Nanobody substitutions against a Chlamydiota nucleotidyl transferase domain protein

The target is a polymerase nucleotidyl transferase domain-containing protein from Chlamydiota.

Target sequence, possibly one domain of the protein: MLLKSASKILKQHKEELAEQGGRSLAIFGSVARNESTSKSDVDILIDFDSKRGVFAFVGLKSYLENLLDCNIDLVTKDALHPALKSKILCEAENVF

Starting nanobody, numbered sequentially rather than by an antibody scheme: EVQLVESGGGLVQAGGSLRLSCVASGITSIRGEIAWYRQPPGNERDWVATILGSYTAYADSVKGRFTVSRDNAKNTLYLQMNSLEPEDTATYYCWDGNFRIWGQGTLVTVSS

In silico complex, binder last:
Amino acid sequence: MLLKSASKILKQHKEELAEQGGRSLAIFGSVARNESTSKSDVDILIDFDSKRGVFAFVGLKSYLENLLDCNIDLVTKDALHPALKSKILCEAENVF
Amino acid sequence: EVQLVESGGGLVQAGGSLRLSCVASGITSIRGEIAWYRQPPGNERDWVATILGSYTAYADSVKGRFTVSRDNAKNTLYLQMNSLEPEDTATYYCWDGNFRIWGQGTLVTVSS
């Protein structure tokens, strides 16, 4: 999945993602570096309303996997371990 | 119910190796951010390693000796521990950062 393609699809569905608790979203990893293959996961950093709980988070991950037709590594900003945080935030491409 | 189950611990001599496994079950996937922690006897739980996608990070005390990896098809996280030292003796735990859940732990004892 190319960064431009993923970003376009996600932007087109911004309101539905917001209804599911996704307040903002960025792409990182190989897709953000333009190094992805057809088998690459899409790594997504999300600002998610944690009050919605674990089932809502899994549901959003499944929605994103269906929407992009690929595997998703979904992580919230506050779940990032400090050892990874600066590299991931430096590399992340905001989508909305 | 979301569960993480560690295995592979045991007794090993200094300089030896072990491979730990963490299997996720329930609605949790080993995708996302998963980590290894360890709790030495009588001490607090310390961070060991983290994996998120292609990203890995290690505590300074284990760099070059431990390798974290995952097998998404088996929903399993691994910790390969080489050049073990007595100071590595601990109960090792798997941690899911998104769901904030711990496994039950697996004991590693490194004898001198």

All structures and outcomes described here are computed predictions, and none comes from a measurement.

The first variant, T50Y/G97M, is predicted to bind much more weakly than the starting nanobody, which remains the baseline. Originally, T50 in CDR2 rests against target H81 and G97 in CDR3 only grazes target A79. The variant cannot be placed reliably on the target, so its contacts are unknown. One or both larger side chains may lack room.

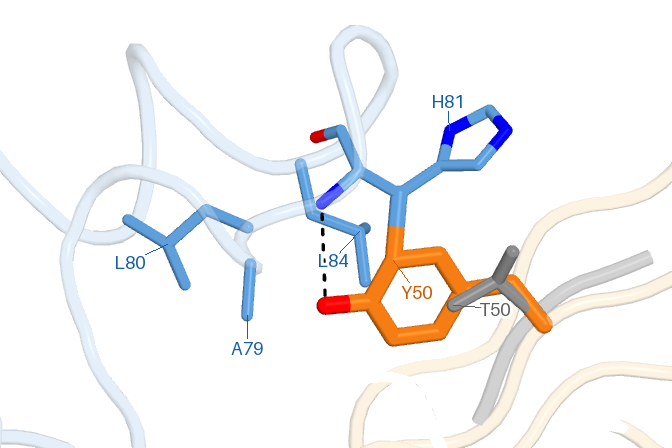
T50Y near target A79, L80, H81 and L84, with the old side chain in gray, the new one in orange and target residues in blue. Dashes in these pictures mark polar contacts in a single prediction; the description keeps to bonds found in a majority of the models.

R31N/T50M/Y55F is also a large predicted loss, again without a trustworthy model of the complex. In the baseline, R31 in CDR1 forms a salt bridge with target D41, and Y55 in CDR2 hydrogen-bonds to target G29, R33 and E91. Both variants so far enlarge binder T50, which suggests limited space beside target H81, although neither isolates that substitution.

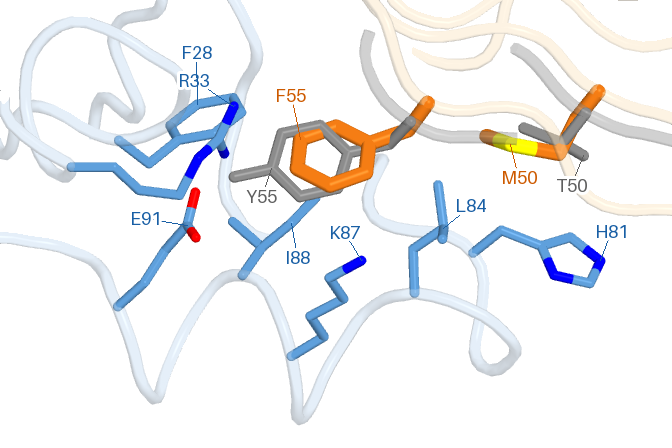
Y55F and T50M with target F28, R33, H81, L84 and E91.

With Y55R/N98D, the modelled interaction gets weaker. Binder R55 forms a salt bridge with target E91, but gives up most of the tyrosine's packing and brings a positive charge near target R33 and K87. In CDR3, D98 stays against target F57 while its hydrogen bonding shifts from target L74 to T76. Lost packing and repulsion at position 55 are plausible causes.

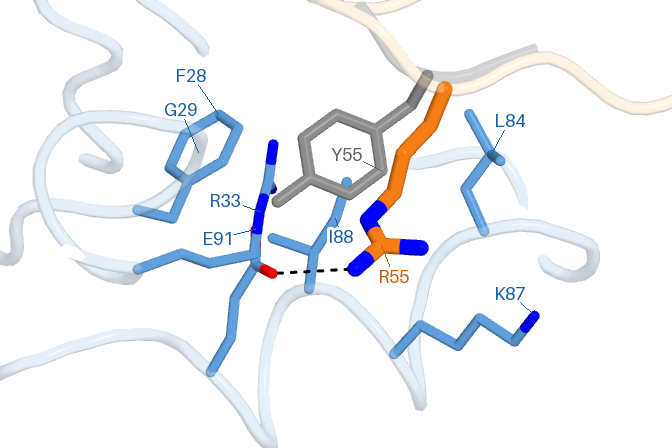
Y55R with target F28, R33, K87 and E91.

Y55H/N98I/F99Y leaves predicted affinity about the same and is not kept. Binder H55 retains the hydrogen bond to target E91 and contact with L84, K87 and I88, but no longer reaches F28, G29 or R33. Binder I98 trades a backbone hydrogen bond for contact with target V75, and Y99 covers target V54, F57 and V58 as phenylalanine does. Gains and losses may cancel.

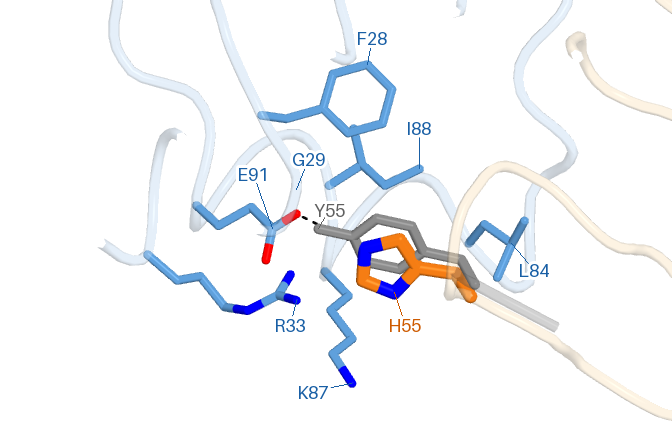
Y55H with target L84, K87, I88 and E91.

G32L/G97L underperforms in silico. The backbone of G32 in CDR1 hydrogen-bonds to target D73, whereas leucine there finds no lasting contact. Binder L97 does reach target A79, but binder E33 shifts from target L80 toward V75, and binder R31 loses contact with target N71. The added bulk seems to displace neighbouring parts of the interface.

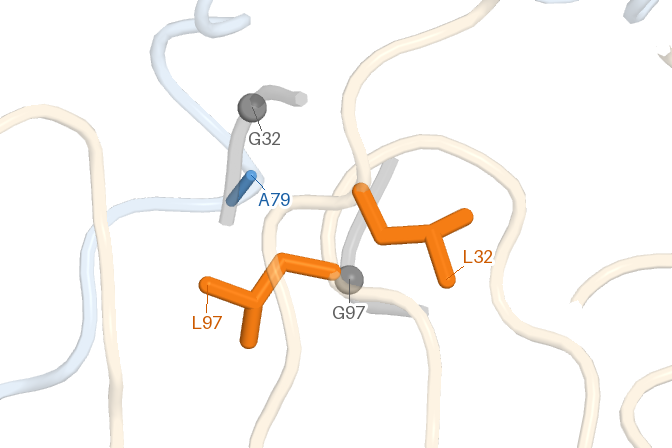
G32L and G97L with target A79, the old binder overlaid on the new pose.

E33S is predicted to bind more tightly and becomes the baseline. The CDR1 glutamate lies against target L80 and H81 and hydrogen-bonds to their backbone, while serine contacts target A79 and bonds to its backbone instead. A small neutral side chain probably satisfies this stretch without the cost of burying a charge. The gain comes despite binder Y55 losing its hydrogen bond to target G29.

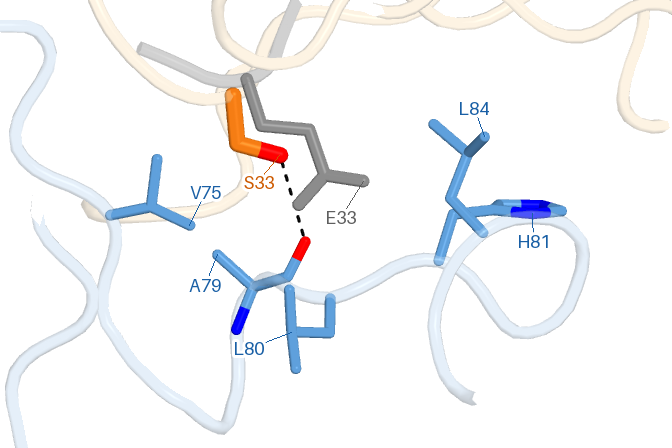
E33S with target V75, A79, L80 and H81.

Predicted affinity is lower for L52F/S54K/F99W. L52 in CDR2 sits in a hydrophobic patch of target F28, V75, L80, L84 and I88. Phenylalanine leaves the last three and lies toward target D73 and L74, as though too large to fit. Binder K54 finds no stable partner, and W99 reaches the same target residues as F99. New polar contacts elsewhere come with the loss of binder N98's hydrogen bonds to target T76.

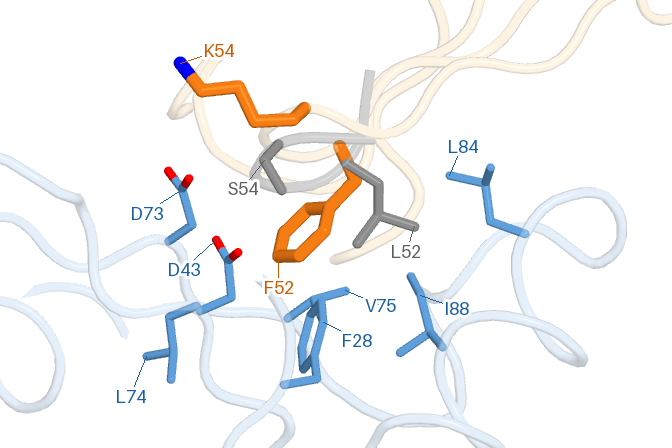
L52F and S54K with target F28, D73, V75, L84 and I88.

S29G/G32N gives a predicted loss. Binder position 29 has no persistent target contact either way. Binder N32 lies against target D73 and hydrogen-bonds to the L74 backbone, replacing the glycine's backbone bond to D73. Next door, binder R31 loses target D41 and N71, so the pair may shift CDR1 unfavorably.

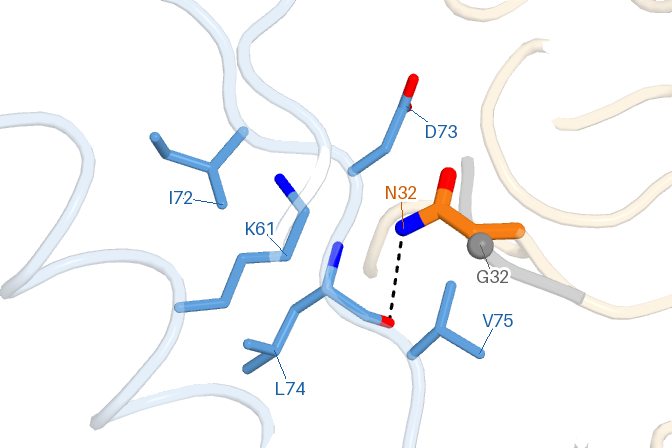
G32N with target I72, D73, L74 and V75.

L52V/G53S outperforms the baseline in silico, and both substitutions are carried forward. Valine reaches the same hydrophobic target residues as leucine. Binder S53 adds a hydrogen bond to target D43, which glycine hardly contacts. A hydroxyl suits this acidic spot and is a likely source of the gain, though the two substitutions are not tested separately.

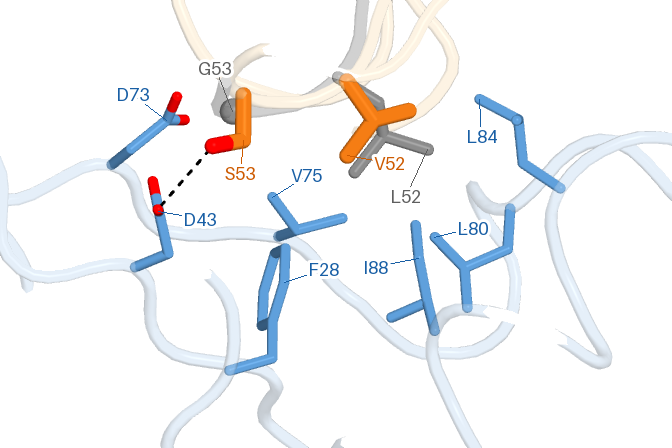
L52V and G53S with target F28, D43, V75, L84 and I88.

R31T makes no appreciable difference to predicted affinity, so the baseline stands. The arginine forms a salt bridge with target D41 and contacts N71 and D73, but also sits near the positive target K61. Threonine only skims the surface. Relief of that repulsion may offset the lost contacts.

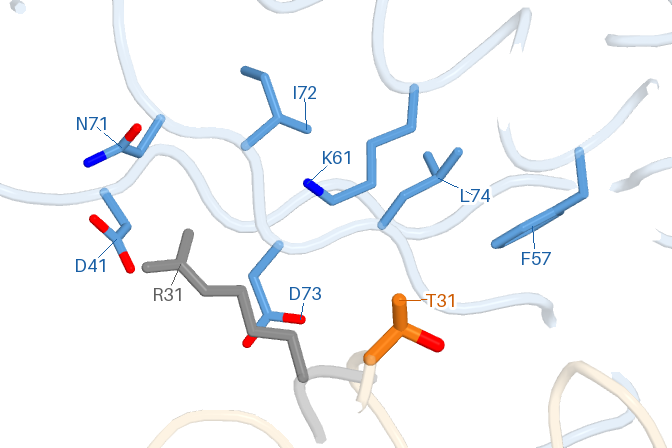
R31T with target D41, F57, K61, N71 and D73.

With R31T/G32A/G97A, the modelled interaction gets stronger, and this becomes the baseline. Binder T31 now meets target F57, A32 rests on target D73 in place of the glycine's backbone bond, and A97 rests on target A79. Hydrogen bonds also appear from binder S53 to target D73 and from framework W47 to target H81. Since R31T alone is neutral, the alanines probably matter, perhaps by filling gaps too small for the leucines tried earlier.

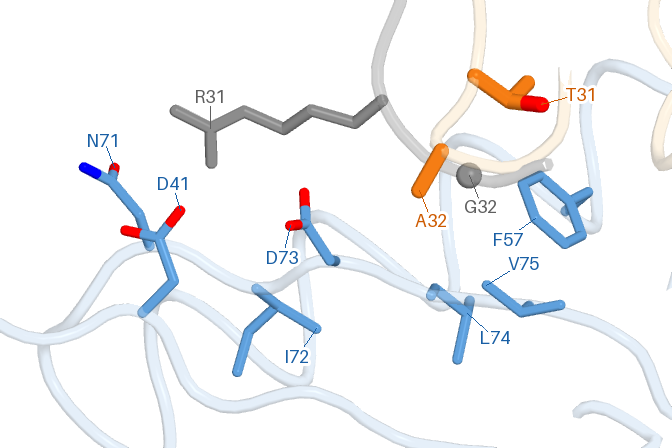
R31T and G32A with target D41, F57, N71 and D73.

The reversion A32G is predicted to bind more weakly. Glycine makes only glancing contact with target D73, binder S53 loses its hold on the same aspartate, and binder T31 leaves target F57. This single substitution shows that the alanine contributes in this baseline, probably by positioning its neighbours as well as through its own methyl contact.

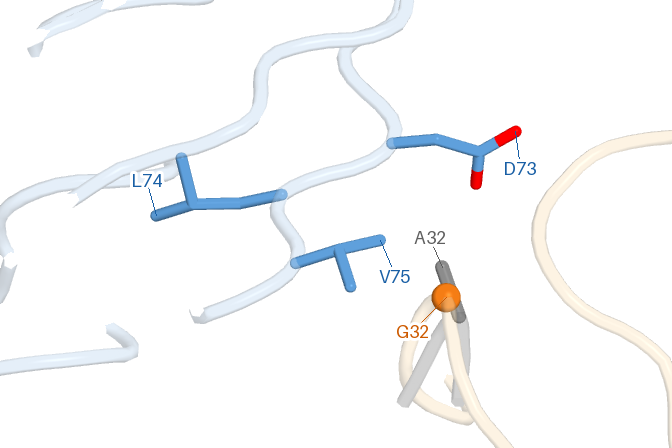
A32G with target D73, L74 and V75.

T31F lowers predicted affinity. Threonine sits against target F57, but the phenyl ring settles on nothing in the target, and binder F99 loses contact with target V58. Extra hydrophobic surface appears to be of no use here when it cannot lie against a partner.

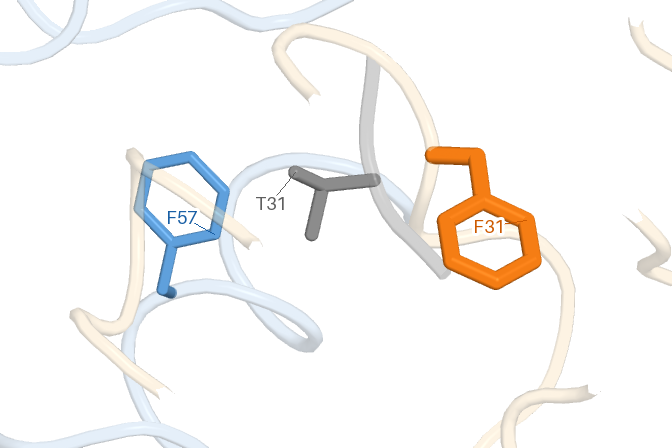
T31F with target F57.

Y55L underperforms in silico. Leucine keeps contact with target L84, K87 and I88, but falls short of F28 and G29 and cannot hydrogen-bond to R33 or E91. This part of the target mixes nonpolar surface with charged groups, and an aliphatic side chain seems to satisfy only part of it.

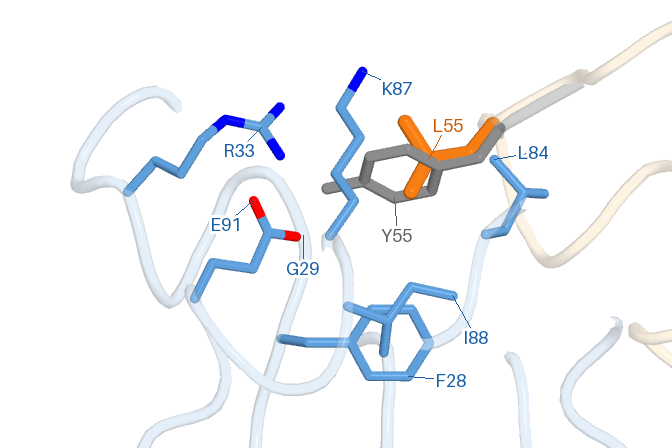
Y55L with target F28, R33, L84, K87, I88 and E91.

V52L/A97W/N98A is a large predicted loss. Binder L52 adds contact with target F28 and L80, and W97 adds target D78, but A98 lacks the asparagine's hydrogen bonds to target L74 and T76. Binder W47 also loses its bond to target H81 and its contact with A83, and binder T31 leaves target F57. The missing hydrogen bonds, crowding by tryptophan, or both could outweigh the extra packing.

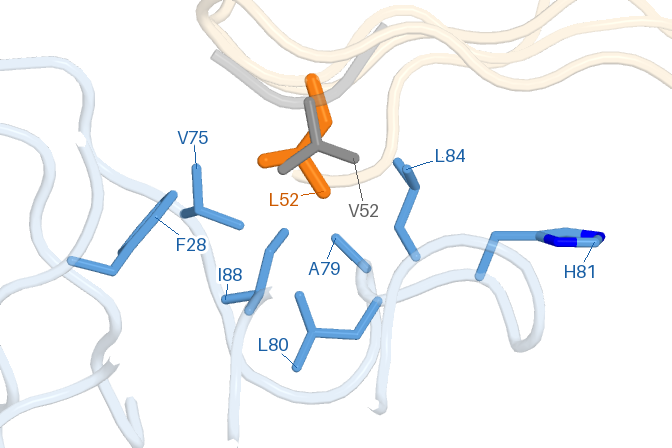
V52L with target F28, V75, L80, L84 and I88.

The modelled interaction gets weaker with A32G/F99L. As before, glycine loosens contact with target D73, and binder S53 loses its hydrogen bond there. Binder L99 still touches target V54 and F57 but misses V58. Because A32G is already a loss alone, the effect of the leucine is unresolved.

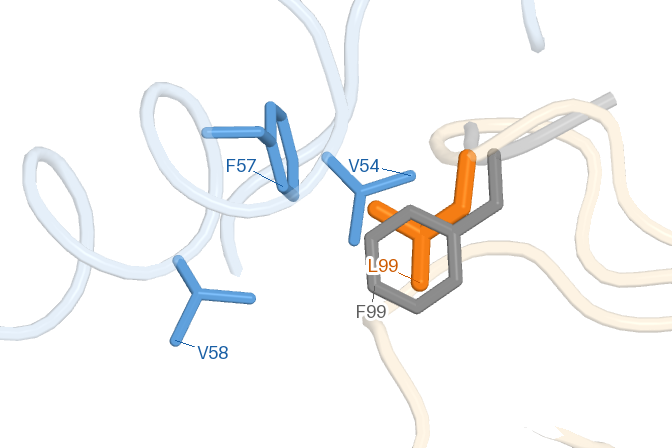
F99L with target V54, F57 and V58.

A32G/Y55R is predicted to bind more weakly. This time the binder G32 backbone hydrogen-bonds to target D73, but binder S53 again loses that residue. Binder R55 pairs with target E91 while sitting near the positive R33 and K87 and giving up F28, G29 and I88. In neither arginine variant does the salt bridge appear to make up for the accompanying losses.

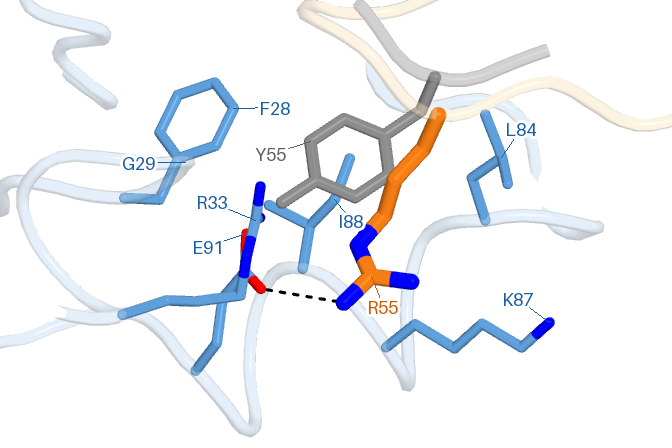
Y55R with target R33, L84, K87 and E91.

For Y55F alone, predicted affinity is lower. The ring keeps all the tyrosine's packing partners, but the hydrogen bonds to target R33 and E91 disappear. Binder I27, T31 and F99 also lose contact with target F55, F57 and V58, respectively. Only the hydroxyl has been removed, so its polar contacts probably help hold the nanobody in place.

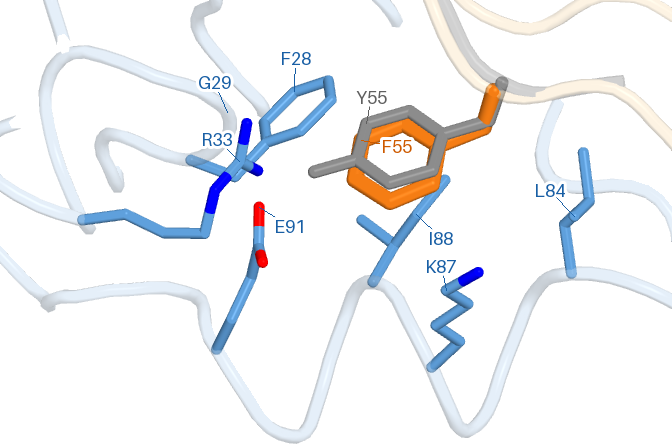
Y55F with target F28, R33, I88 and E91.

S53A/A57L/A97G underperforms by a wide margin in silico. Binder A53 remains against target D43 and D73 but has no hydroxyl to bond with them. In CDR2, L57 meets target H81 and A83 instead of L84, possibly crowding binder W47, which loses its H81 hydrogen bond and A83 contact. Binder G97 scarcely reaches target A79. Any of the three substitutions could contribute.

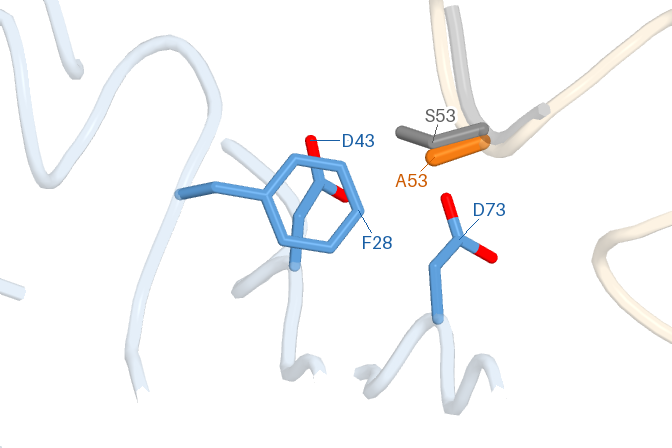
S53A with target F28, D43 and D73.

The best design overall carries R31T/G32A/E33S/L52V/G53S/G97A. It is predicted to bind much more tightly than the starting nanobody, and its interface is modelled with confidence.

Final sequence: EVQLVESGGGLVQAGGSLRLSCVASGITSITASIAWYRQPPGNERDWVATIVSSYTAYADSVKGRFTVSRDNAKNTLYLQMNSLEPEDTATYYCWDANFRIWGQGTLVTVSS

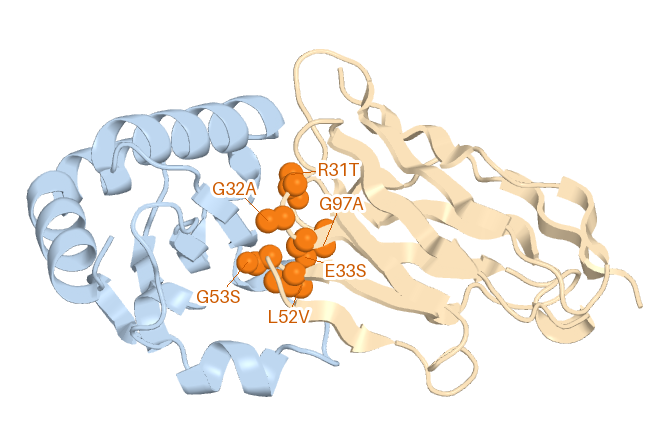
The whole final complex, with the target in pale blue, the binder in pale orange and side chains that differ from the start as orange spheres.

Against this target, the predictions favor a binder that combines a few aromatic contacts with small, closely fitting side chains. Binder position 55 does best with tyrosine, whose ring lies on target F28, L84, K87 and I88 and whose hydroxyl bonds to R33 and E91, although histidine may be tolerated. Binder I27, T31 and F99 cover the hydrophobic target helix from V54 to V58. Binder V52 fits against target V75, L84 and I88, while binder W47, T50 and A57 line the target loop from H81 to L84.

The favored polar contacts come from short neutral side chains: binder S33 to the target A79 backbone, S53 to target D43 and D73, and N98 to target L74 and T76. Framework R70, which is never varied, keeps a salt bridge with target D73. Alanine is preferred at binder position 32, and probably at 97.

The predictions argue against phenylalanine at binder position 31, a return to glutamate at 33 and the loss of hydrogen bonding at 55. With less certainty, since the evidence comes from combined substitutions, they also disfavor a positive charge at 55, bulky side chains at 32, 50, 57 and 97, an aromatic ring at 52, and removal of the polar groups at 53 and 98.